Designing a nanobody against Membrane-associated initiation of head vertex

The site on this target, Membrane-associated initiation of head vertex, poses a problem of mixed chemistry. Its β-strands present aromatic and aliphatic side chains among charged and polar ones, with helical residues nearby. A binder must cover the greasy surface without stranding polar groups away from water or a partner. Nothing here is measured: all structures and effects on binding are a model's predictions.

Target sequence: MKITTEQALIDKGREILESHLEDIQRTPGYLGWRIQEAVDFLPRKNKEIEVRSLFLLVKVDGDAIYKDVASHIEQIEEKAYKEFADLVVEHNIEGKVNIFILMDFEES

Starting nanobody: QVQLQESGGGLVQPGGSLRLSCAASGTISINSAMGWYRQAPGKERELVASIVGRDNINYAESVEGRFTISRDNVKNTLYLQMNSLKPEDTAMYYCRDTITESWGQGTQVTVSS

A model of the two together, with the target as the first chain:
């Protein structure tokens, strides 16, 4: 049950991130996207907990204006985060699964 | 590949302050999911502070209220402001990128009278 529950949260997170791809592709300087899962460890009263995060990485032209890219991405991330949080609030109390949309500027 | 370079460590008296910097470079911008870890002699490496995305920030209980993590996305640089330093904060401090799981070489912080 625990593993199945965390995987269900991951699957929902991926579904939500993918639902925003049309808007992501309109990012100034957009070059591509990918989704990557990564694990980190956070200090708690227990010695550590695993945090599984989905990262939608948006590849952007290195010459794009940072503020324009950031404004676009942060708006989408806020929507996606709210959708995820609203959907999973009772199943993700400790925040063991997170989603993010990050900018990855290409070196020019 | 991402490369991480820490700086700003040193010797300081108890109650003092230091600011650590971690410059990130490489083919993927990774400073959006980064953290500071420390390791004292004979102890396991532990998370000190992390910042992911816009405002997902976490601190170890032992440093909360005294340390502040921040990031300059234009310079691809991660900072750790360390105030009210204690002898217990003595350690090698490492910068880490979560996405690529890359580590810097570390910078030594020594708090001693």
């Amino acid at each position: 049950m625990k593993i199945t529950t965390e995987q269900a949260l991951i699957d929902k997170g991926r579904e939500i991130l993918e639902s925003h791809l049309e808007d992501i592709q309109r990012t100034p300087g957009y070059l591509g996207w990918r989704i990557q899962e990564a694990v980190d460890f956070l200090p708690r009263k227990n010695k550590e907990i695993e945090v599984r995060s989905l990262f939608l990485l948006v590849k952007v032209d290195g010459d794009a204006i940072y503020k324009d890219v950031a404004s676009h991405i942060e708006q989408i991330e806020e929507k996606a985060y709210k959708e995820f949080a609203d959907l999973v609030v009772e199943h993700n109390i400790e925040g063991k699964v997170n989603i993010f949309i990050l900018m990855d500027f290409e070196e020019s | 590949q991402v490369q991480l370079q820490e700086s700003g460590g040193g010797l300081v008296q108890p109650g003092g302050s230091l600011r650590l910097s971690c410059a990130a470079s490489g083919t993927i911008s990774i400073n959006s999911a980064m953290g500071w870890y420390r390791q004292a002699p004979g102890k396991e490496r532990e998370l000190v502070a992390s910042i992911v995305g816009r405002d997902n920030i976490n601190y170890a209980e032992s440093v909360e209220g005294r340390f502040t993590i921040s990031r300059d996305n234009v310079k691809n640089t991660l900072y750790l402001q360390m105030n009210s330093l204690k002898p217990e904060d003595t350690a090698m401090y490492y910068c880490r990128d979560t996405i690529t799981e890359s580590w810097g070489q570390g910078t030594q912080v020594t708090v001693s009278s």

Residues are numbered sequentially along each chain, not by an antibody scheme. Edits are always in the binder, and each variant is compared with its parent, the best design up to that point.

1. Q: Might the R96M variant be expected to bind the target more poorly? A: Yes, poorer binding is expected. In the parent, Arg96 of CDR3 forms a salt bridge with target Asp40. Methionine is similarly long but neutral, and the variant has no reliable placement on the target. The acid probably favors a positive neighbor.

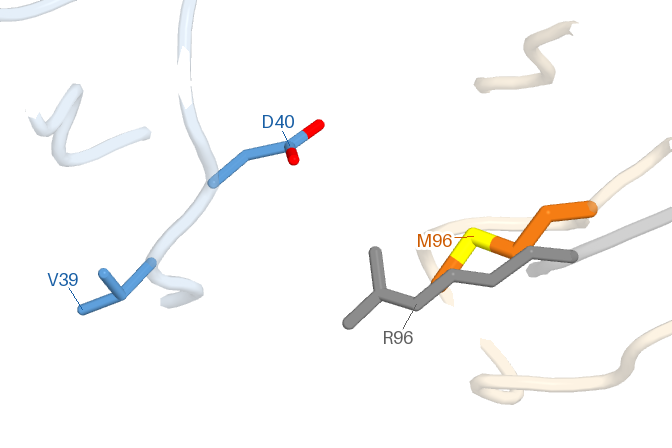
R96M near target Val39 and Asp40, with the old side chain gray, the new one orange and target residues blue. Each close-up shows one of several predicted models, with close polar atoms joined by dashes; the text counts only contacts that most of the models share.

2. Q: Compare the N56F variant with the parent: which should bind more tightly? A: The variant, by prediction. In CDR2, Asn56 lies against target Phe100, while Phe56 covers both Phe100 and Asn98, plausibly because a ring offers a broad, flat surface. The pose shifts, bringing binder Asn31, Tyr37 and Glu46 against target Met103, Asp40 and Pro43, respectively. Binder Ser29, Ser32 and Leu47 lose their packing with target Asp104, Leu102 and Pro43. N56F is carried forward.

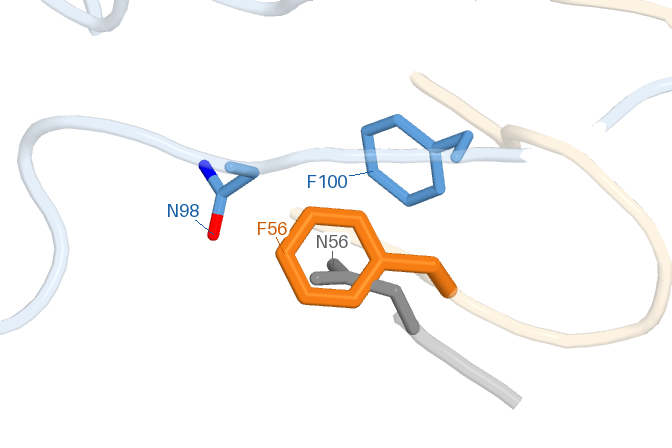
N56F with target Asn98 and Phe100.

3. Q: How would V52L and F56D together change engagement with the target? A: They greatly weaken predicted engagement. In CDR2, Val52 touches target Phe55 and Phe100; Leu52 keeps Phe100 but trades Phe55 for Leu42. Asp56 abandons the ring's contacts for a salt bridge with target Arg44. In the shifted pose, binder Arg96 pairs with target Asp40, but binder Tyr37 lets go of it. The new charge pairs apparently cannot repay what is lost, though neither edit can be blamed separately.

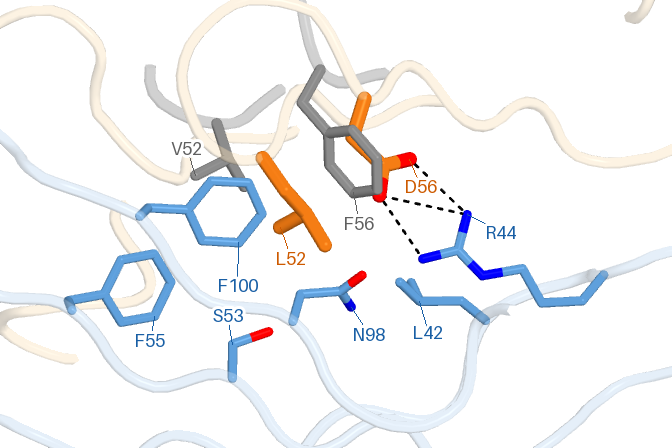
V52L and F56D with target Leu42, Arg44, Phe55 and Phe100.

4. Q: How does the A33L variant stack up against the parent on binding? A: Far behind it, as modelled. Ala33 of CDR1 rests against target Phe55, and with leucine there no convincing complex emerges. Leucine suits an aromatic neighbor chemically, so the likely trouble is lack of room.

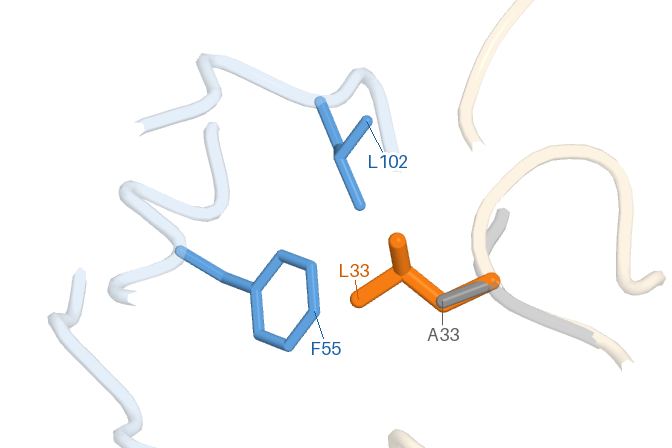
A33L laid onto the parent's pose, with target Phe55 and Leu102.

5. Q: If V52R and R54Y went into the binder, would the complex be more or less stable? A: Much less stable, by prediction. These CDR2 edits put a charge where Val52 meets target Phe55 and Phe100, and remove the salt bridge from Arg54 to target Glu74. The variant's position is uncertain, and the pair does not reveal which edit matters more.

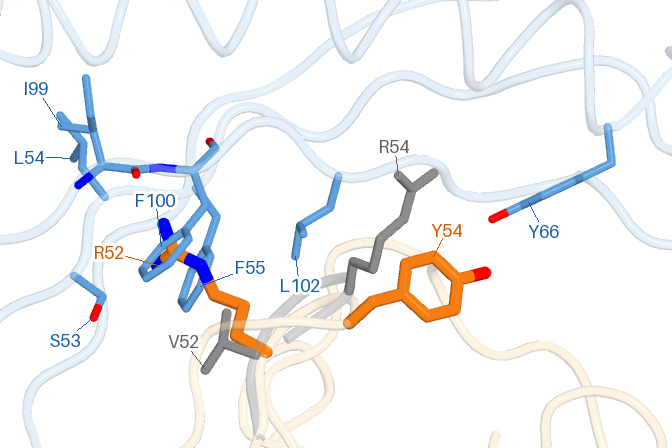
V52R and R54Y laid onto the parent's pose, with target Phe55, Tyr66 and Phe100.

6. Q: Evaluate the effect of I30V on affinity. A: Predicted affinity decreases. Ile30 of CDR1 spans target Tyr66 and Phe105. Valine, one carbon smaller, keeps Tyr66 and gains a backbone hydrogen bond with target Met103, but misses Phe105. Binder Asn31 gains contact with target Leu102, while binder Tyr37 stops packing against target Asp40. The lost packing may outweigh the gains.

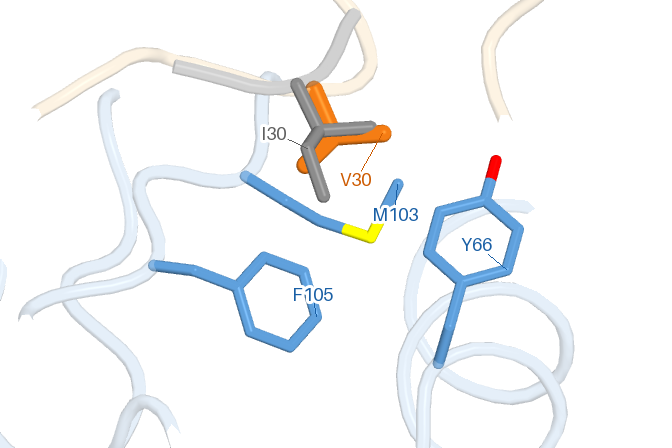
I30V with target Tyr66, Met103 and Phe105.

7. Q: Might the variant with I30A and I99L be expected to bind more poorly? A: Yes, much poorer binding is expected. Alanine removes most of the side chain that meets target Tyr66 and Phe105. Leucine moves the branch point of Ile99, a CDR3 residue that lies on target Phe55 and Leu57 and hydrogen-bonds through its backbone to target Gln36. No dependable pose results, perhaps because two nonpolar contacts are disturbed at once.

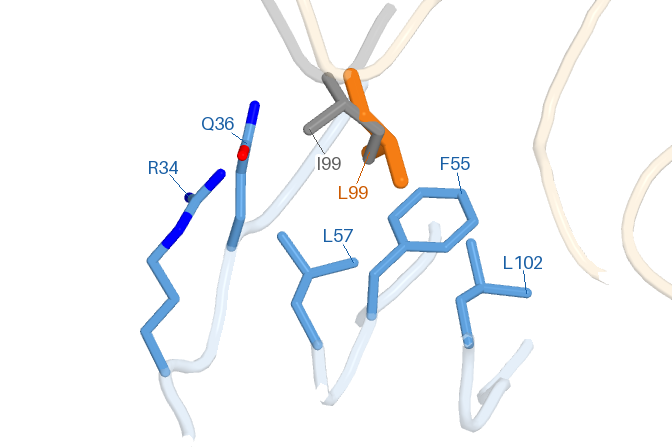
I99L, one of the two edits, with target Gln36, Phe55, Leu57 and Leu102.

8. Q: Compare the S32Y variant with the parent: which should bind more tightly? A: The parent is predicted to. Ser32 of CDR1 only grazes target Leu102, and tyrosine finds no lasting contact despite its size. Neighboring Asn31 also loses its packing against target Met103, suggesting that the ring unsettles the loop.

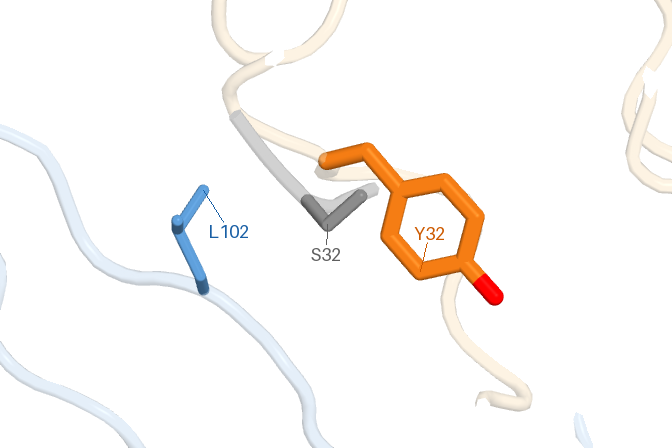
S32Y with target Leu102.

9. Q: How would G26F and A33G together change engagement? A: They sharply weaken modelled engagement. In CDR1, Gly26 merely brushes target Glu107, whereas Ala33 sets its methyl group against target Phe55. The variant cannot be placed with confidence. Losing that methyl could be responsible, as could the altered loop flexibility that comes with removing one glycine and adding another.

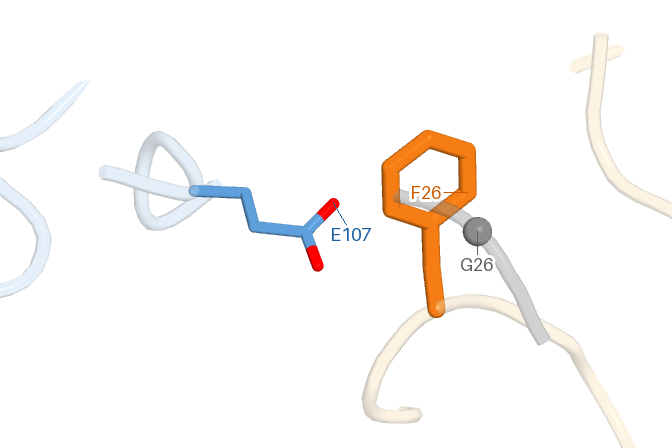
G26F, one of the two edits, laid onto the parent's pose with target Glu107.

10. Q: How does the variant with I28L and F56L stack up against the parent? A: Far behind it in predicted binding. Ile28 of CDR1 has no persistent target contact, while Phe56 covers target Asn98 and Phe100. With leucine at both, no trustworthy arrangement is found. The missing ring is the natural suspect, but an effect of I28L on loop shape cannot be excluded.

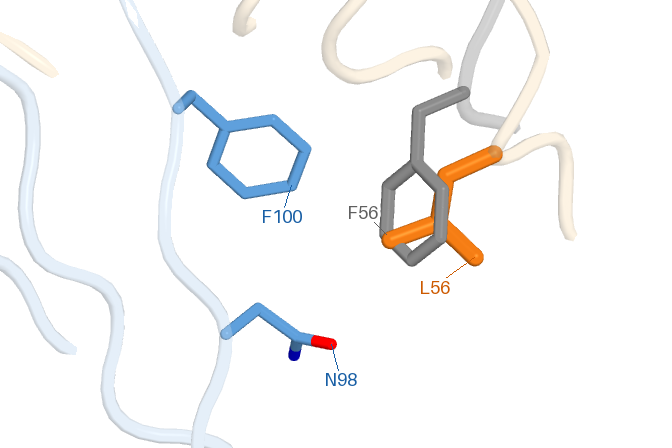
F56L, one of the two edits, with target Asn98 and Phe100.

11. Q: If I30A alone went in, would the complex be more or less stable? A: It is computed to be less stable. Alanine reaches neither target Tyr66 nor Phe105, and binder Asn31 loses its packing against target Met103. The penalty is milder than in variant 7, which suggests that I99L adds to the damage there.

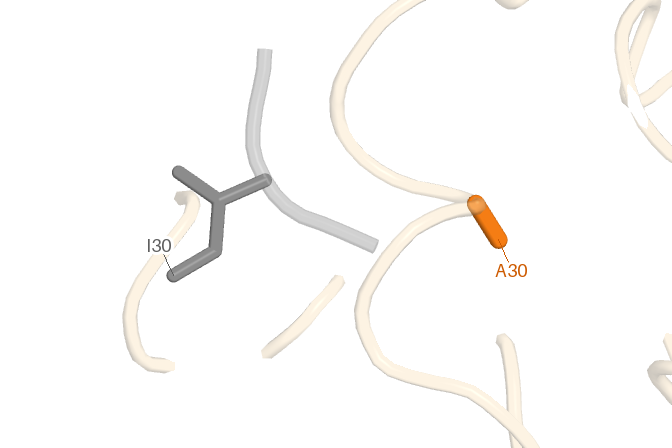
I30A with the old binder laid onto the new pose and no target residue close enough to draw.

12. Q: Evaluate the effect of F56I on affinity. A: Predicted affinity falls steeply. The ring that covers target Asn98 and Phe100 becomes a β-branched aliphatic group, and the binder has no well-defined pose. Hydrophobicity alone therefore seems insufficient. Together with variants 2, 3 and 10, this points to a preference for a flat aromatic side chain.

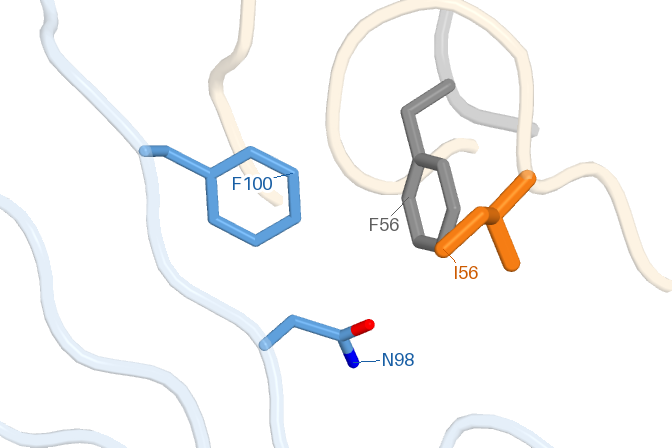
F56I with target Asn98 and Phe100.

13. Q: Might the I30Y variant be expected to bind more poorly? A: Yes, poorer binding is expected. Tyr30 packs against target Tyr66 and Met103, hydrogen-bonding to the former and making a backbone-to-backbone bond with the latter. Yet it lacks isoleucine's contact with target Phe105, and binder Asn31 no longer packs against Met103. The new contacts look favorable and do not readily explain the result.

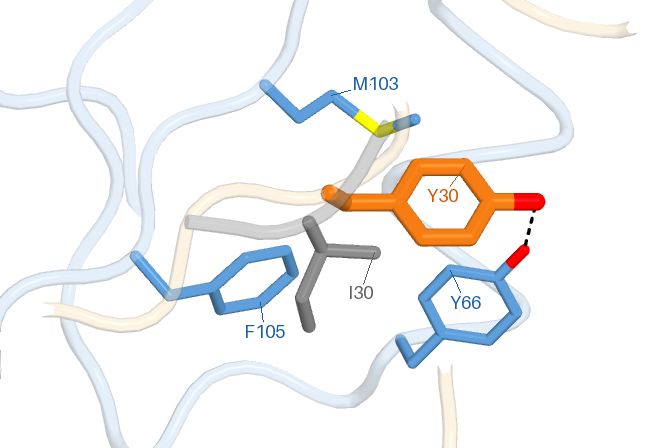
I30Y with target Tyr66, Met103 and Phe105.

14. Q: Compare the I99H variant with the parent: which should bind more tightly? A: The parent, by a wide predicted margin. Ile99 combines packing against target Phe55 and Leu57 with its backbone bond to target Gln36. Histidine leaves the binding mode unresolved. Its flat, polar ring is probably a poor match for this greasy patch.

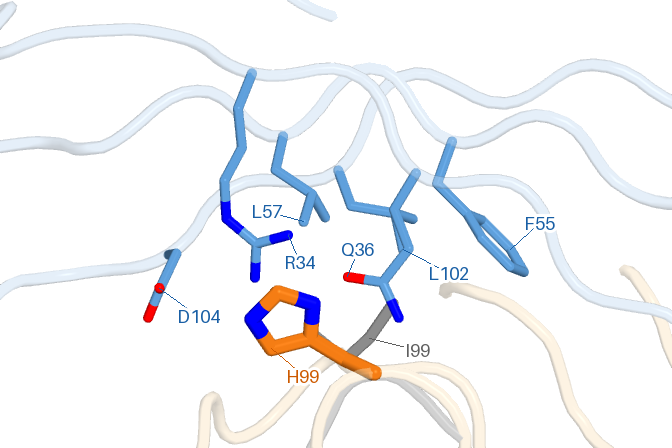
I99H laid onto the parent's pose, with target Gln36, Phe55, Leu57 and Leu102.

15. Q: How would R54S change engagement? A: It leaves predicted engagement about the same. Arg54 packs against target Glu74 and forms a salt bridge with it, whereas serine makes no consistent contact. That pair apparently contributes little, perhaps because water satisfies both charges nearly as well. The parent is retained.

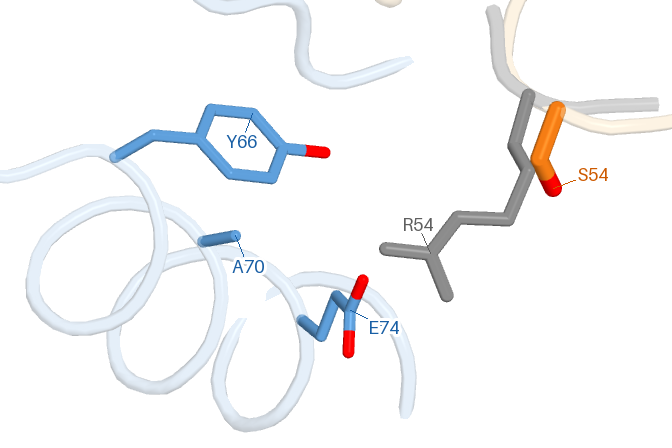
R54S with target Tyr66, Ala70 and Glu74.

16. Q: How does the T98I variant stack up against the parent on binding? A: Ahead of it, as modelled. In CDR3, both Thr98 and Ile98 lie against target Phe55. Isoleucine keeps the β-branch but replaces the hydroxyl with hydrocarbon, which should suit an aromatic face. Binder Arg96 also regains the salt bridge with target Asp40 seen in the starting design. T98I joins N56F in the parent.

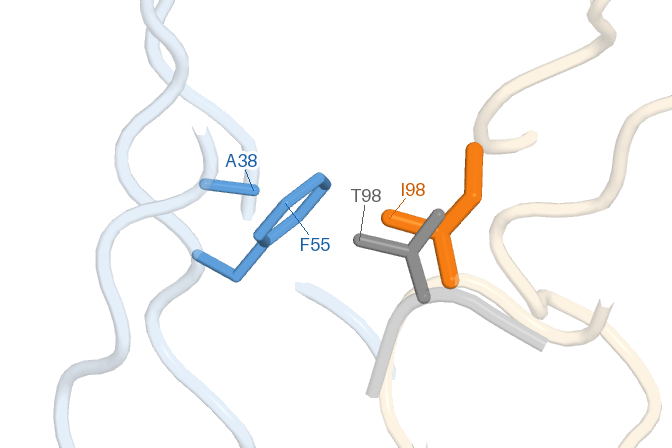
T98I with target Ala38 and Phe55.

17. Q: If I99L alone went in, would the complex be more or less stable? A: Less stable, by prediction. In this parent, Ile99 touches target Phe55, Leu57 and Leu102. Leucine preserves the first two contacts and the backbone bond to target Gln36, but loses Leu102. Since the two residues are isomers, shape is the likely distinction.

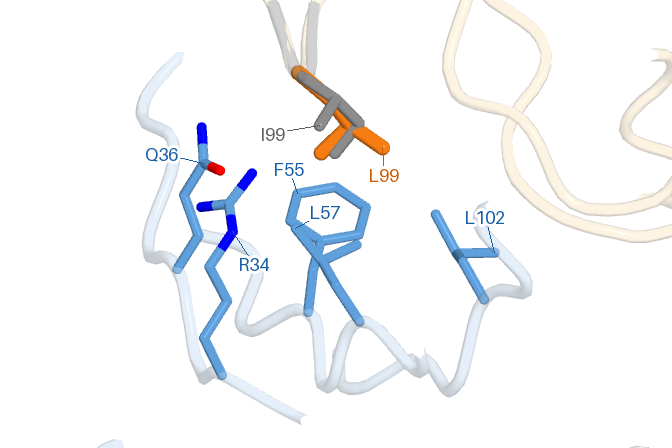
I99L with target Gln36, Phe55, Leu57 and Leu102.

18. Q: Evaluate the effect of V52R alone on affinity. A: Predicted affinity decreases greatly. Like valine, arginine touches target Phe55 and Phe100, and it adds a salt bridge to target Asp40 and a hydrogen bond to target Ser53. Those bonds may not repay the cost of burying a bulky charge beside two aromatic rings, especially when binder Arg96 already pairs with Asp40. This edit could also account for variant 5.

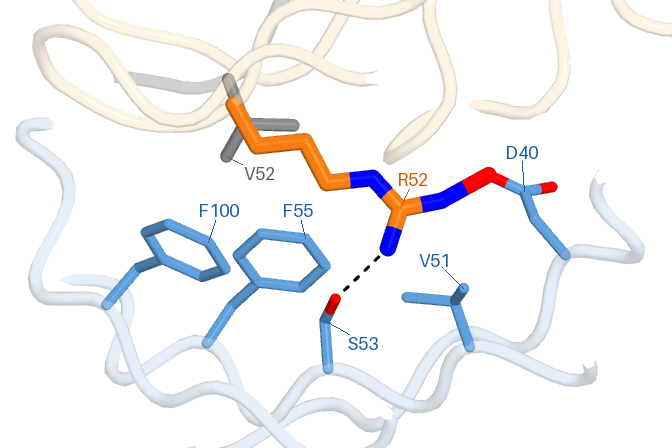
V52R with target Asp40, Ser53, Phe55 and Phe100.

19. Q: Might the variant with I30E and V52I be expected to bind more poorly? A: No; it is predicted to bind better. Glu30 gives up target Tyr66 and Phe105 and only skims Leu102. Ile52 keeps valine's contacts with target Phe55 and Phe100, and its extra carbon may fill the space more fully. Binder Asn31 gains a hydrogen bond to the backbone of target Met103, and binder Leu47 gains packing against target Asp40, although binder Ile99 loses target Leu102. Neither edit is tested alone, so the credit cannot be divided. Both are carried forward.

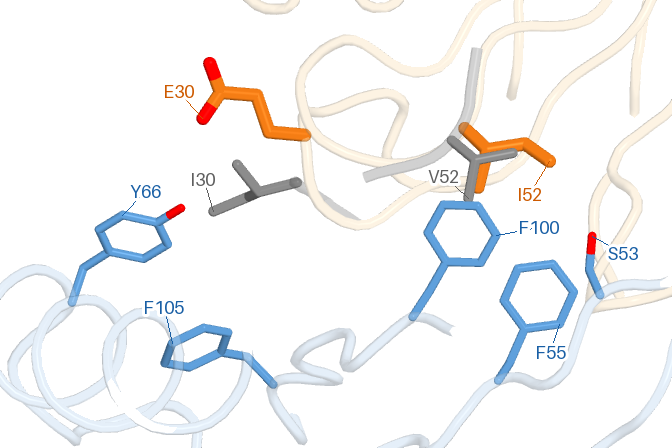
V52I and I30E with target Phe55, Tyr66, Phe100 and Phe105.

Variant 19 is the best design overall, carrying I30E, V52I, N56F and T98I. Its modelled interface is confident, and it is predicted to bind far better than the starting nanobody.

Final sequence: QVQLQESGGGLVQPGGSLRLSCAASGTISENSAMGWYRQAPGKERELVASIIGRDFINYAESVEGRFTISRDNVKNTLYLQMNSLKPEDTAMYYCRDIITESWGQGTQVTVSS

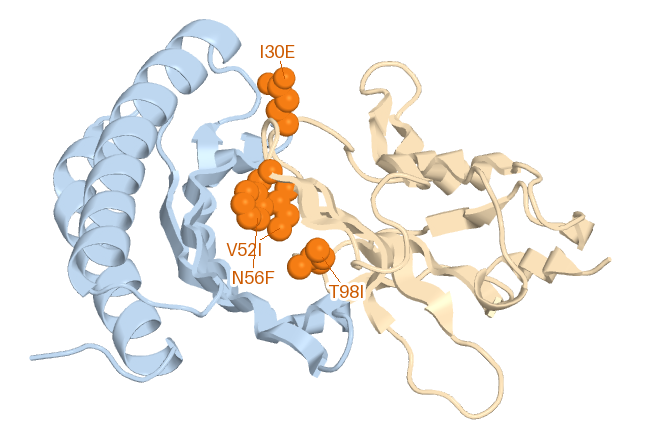
The final complex, with the target pale blue, the binder pale orange and side chains that differ from the start as orange spheres.

The predictions favor close-fitting nonpolar cover over target Phe55, Leu57 and Phe100. On the binder, that means a small alanine at 33, a β-branched hydrocarbon at 52, phenylalanine at 56 and isoleucine at both 98 and 99. They also favor Arg96 opposite target Asp40, which binder Tyr37 hydrogen-bonds as well. Around this core, binder Asn31 holds target Met103, and framework residues Glu46, Leu47, Ala60 and Glu61, with Asn58 of CDR2, meet the target stretch from Leu42 to Lys45, though none of these supporting positions is varied.

Binder Arg54 appears dispensable. Position 30 is less settled: isoleucine fares better than valine, alanine or tyrosine, yet glutamate appears in the best design alongside V52I. The predictions argue against bulk at 32 or 33, arginine at 52, an aliphatic or acidic replacement for the ring at 56, a neutral methionine at 96, and leucine or histidine at 99. Above all, they discourage gaining a salt bridge at the expense of fit on the aromatic patch.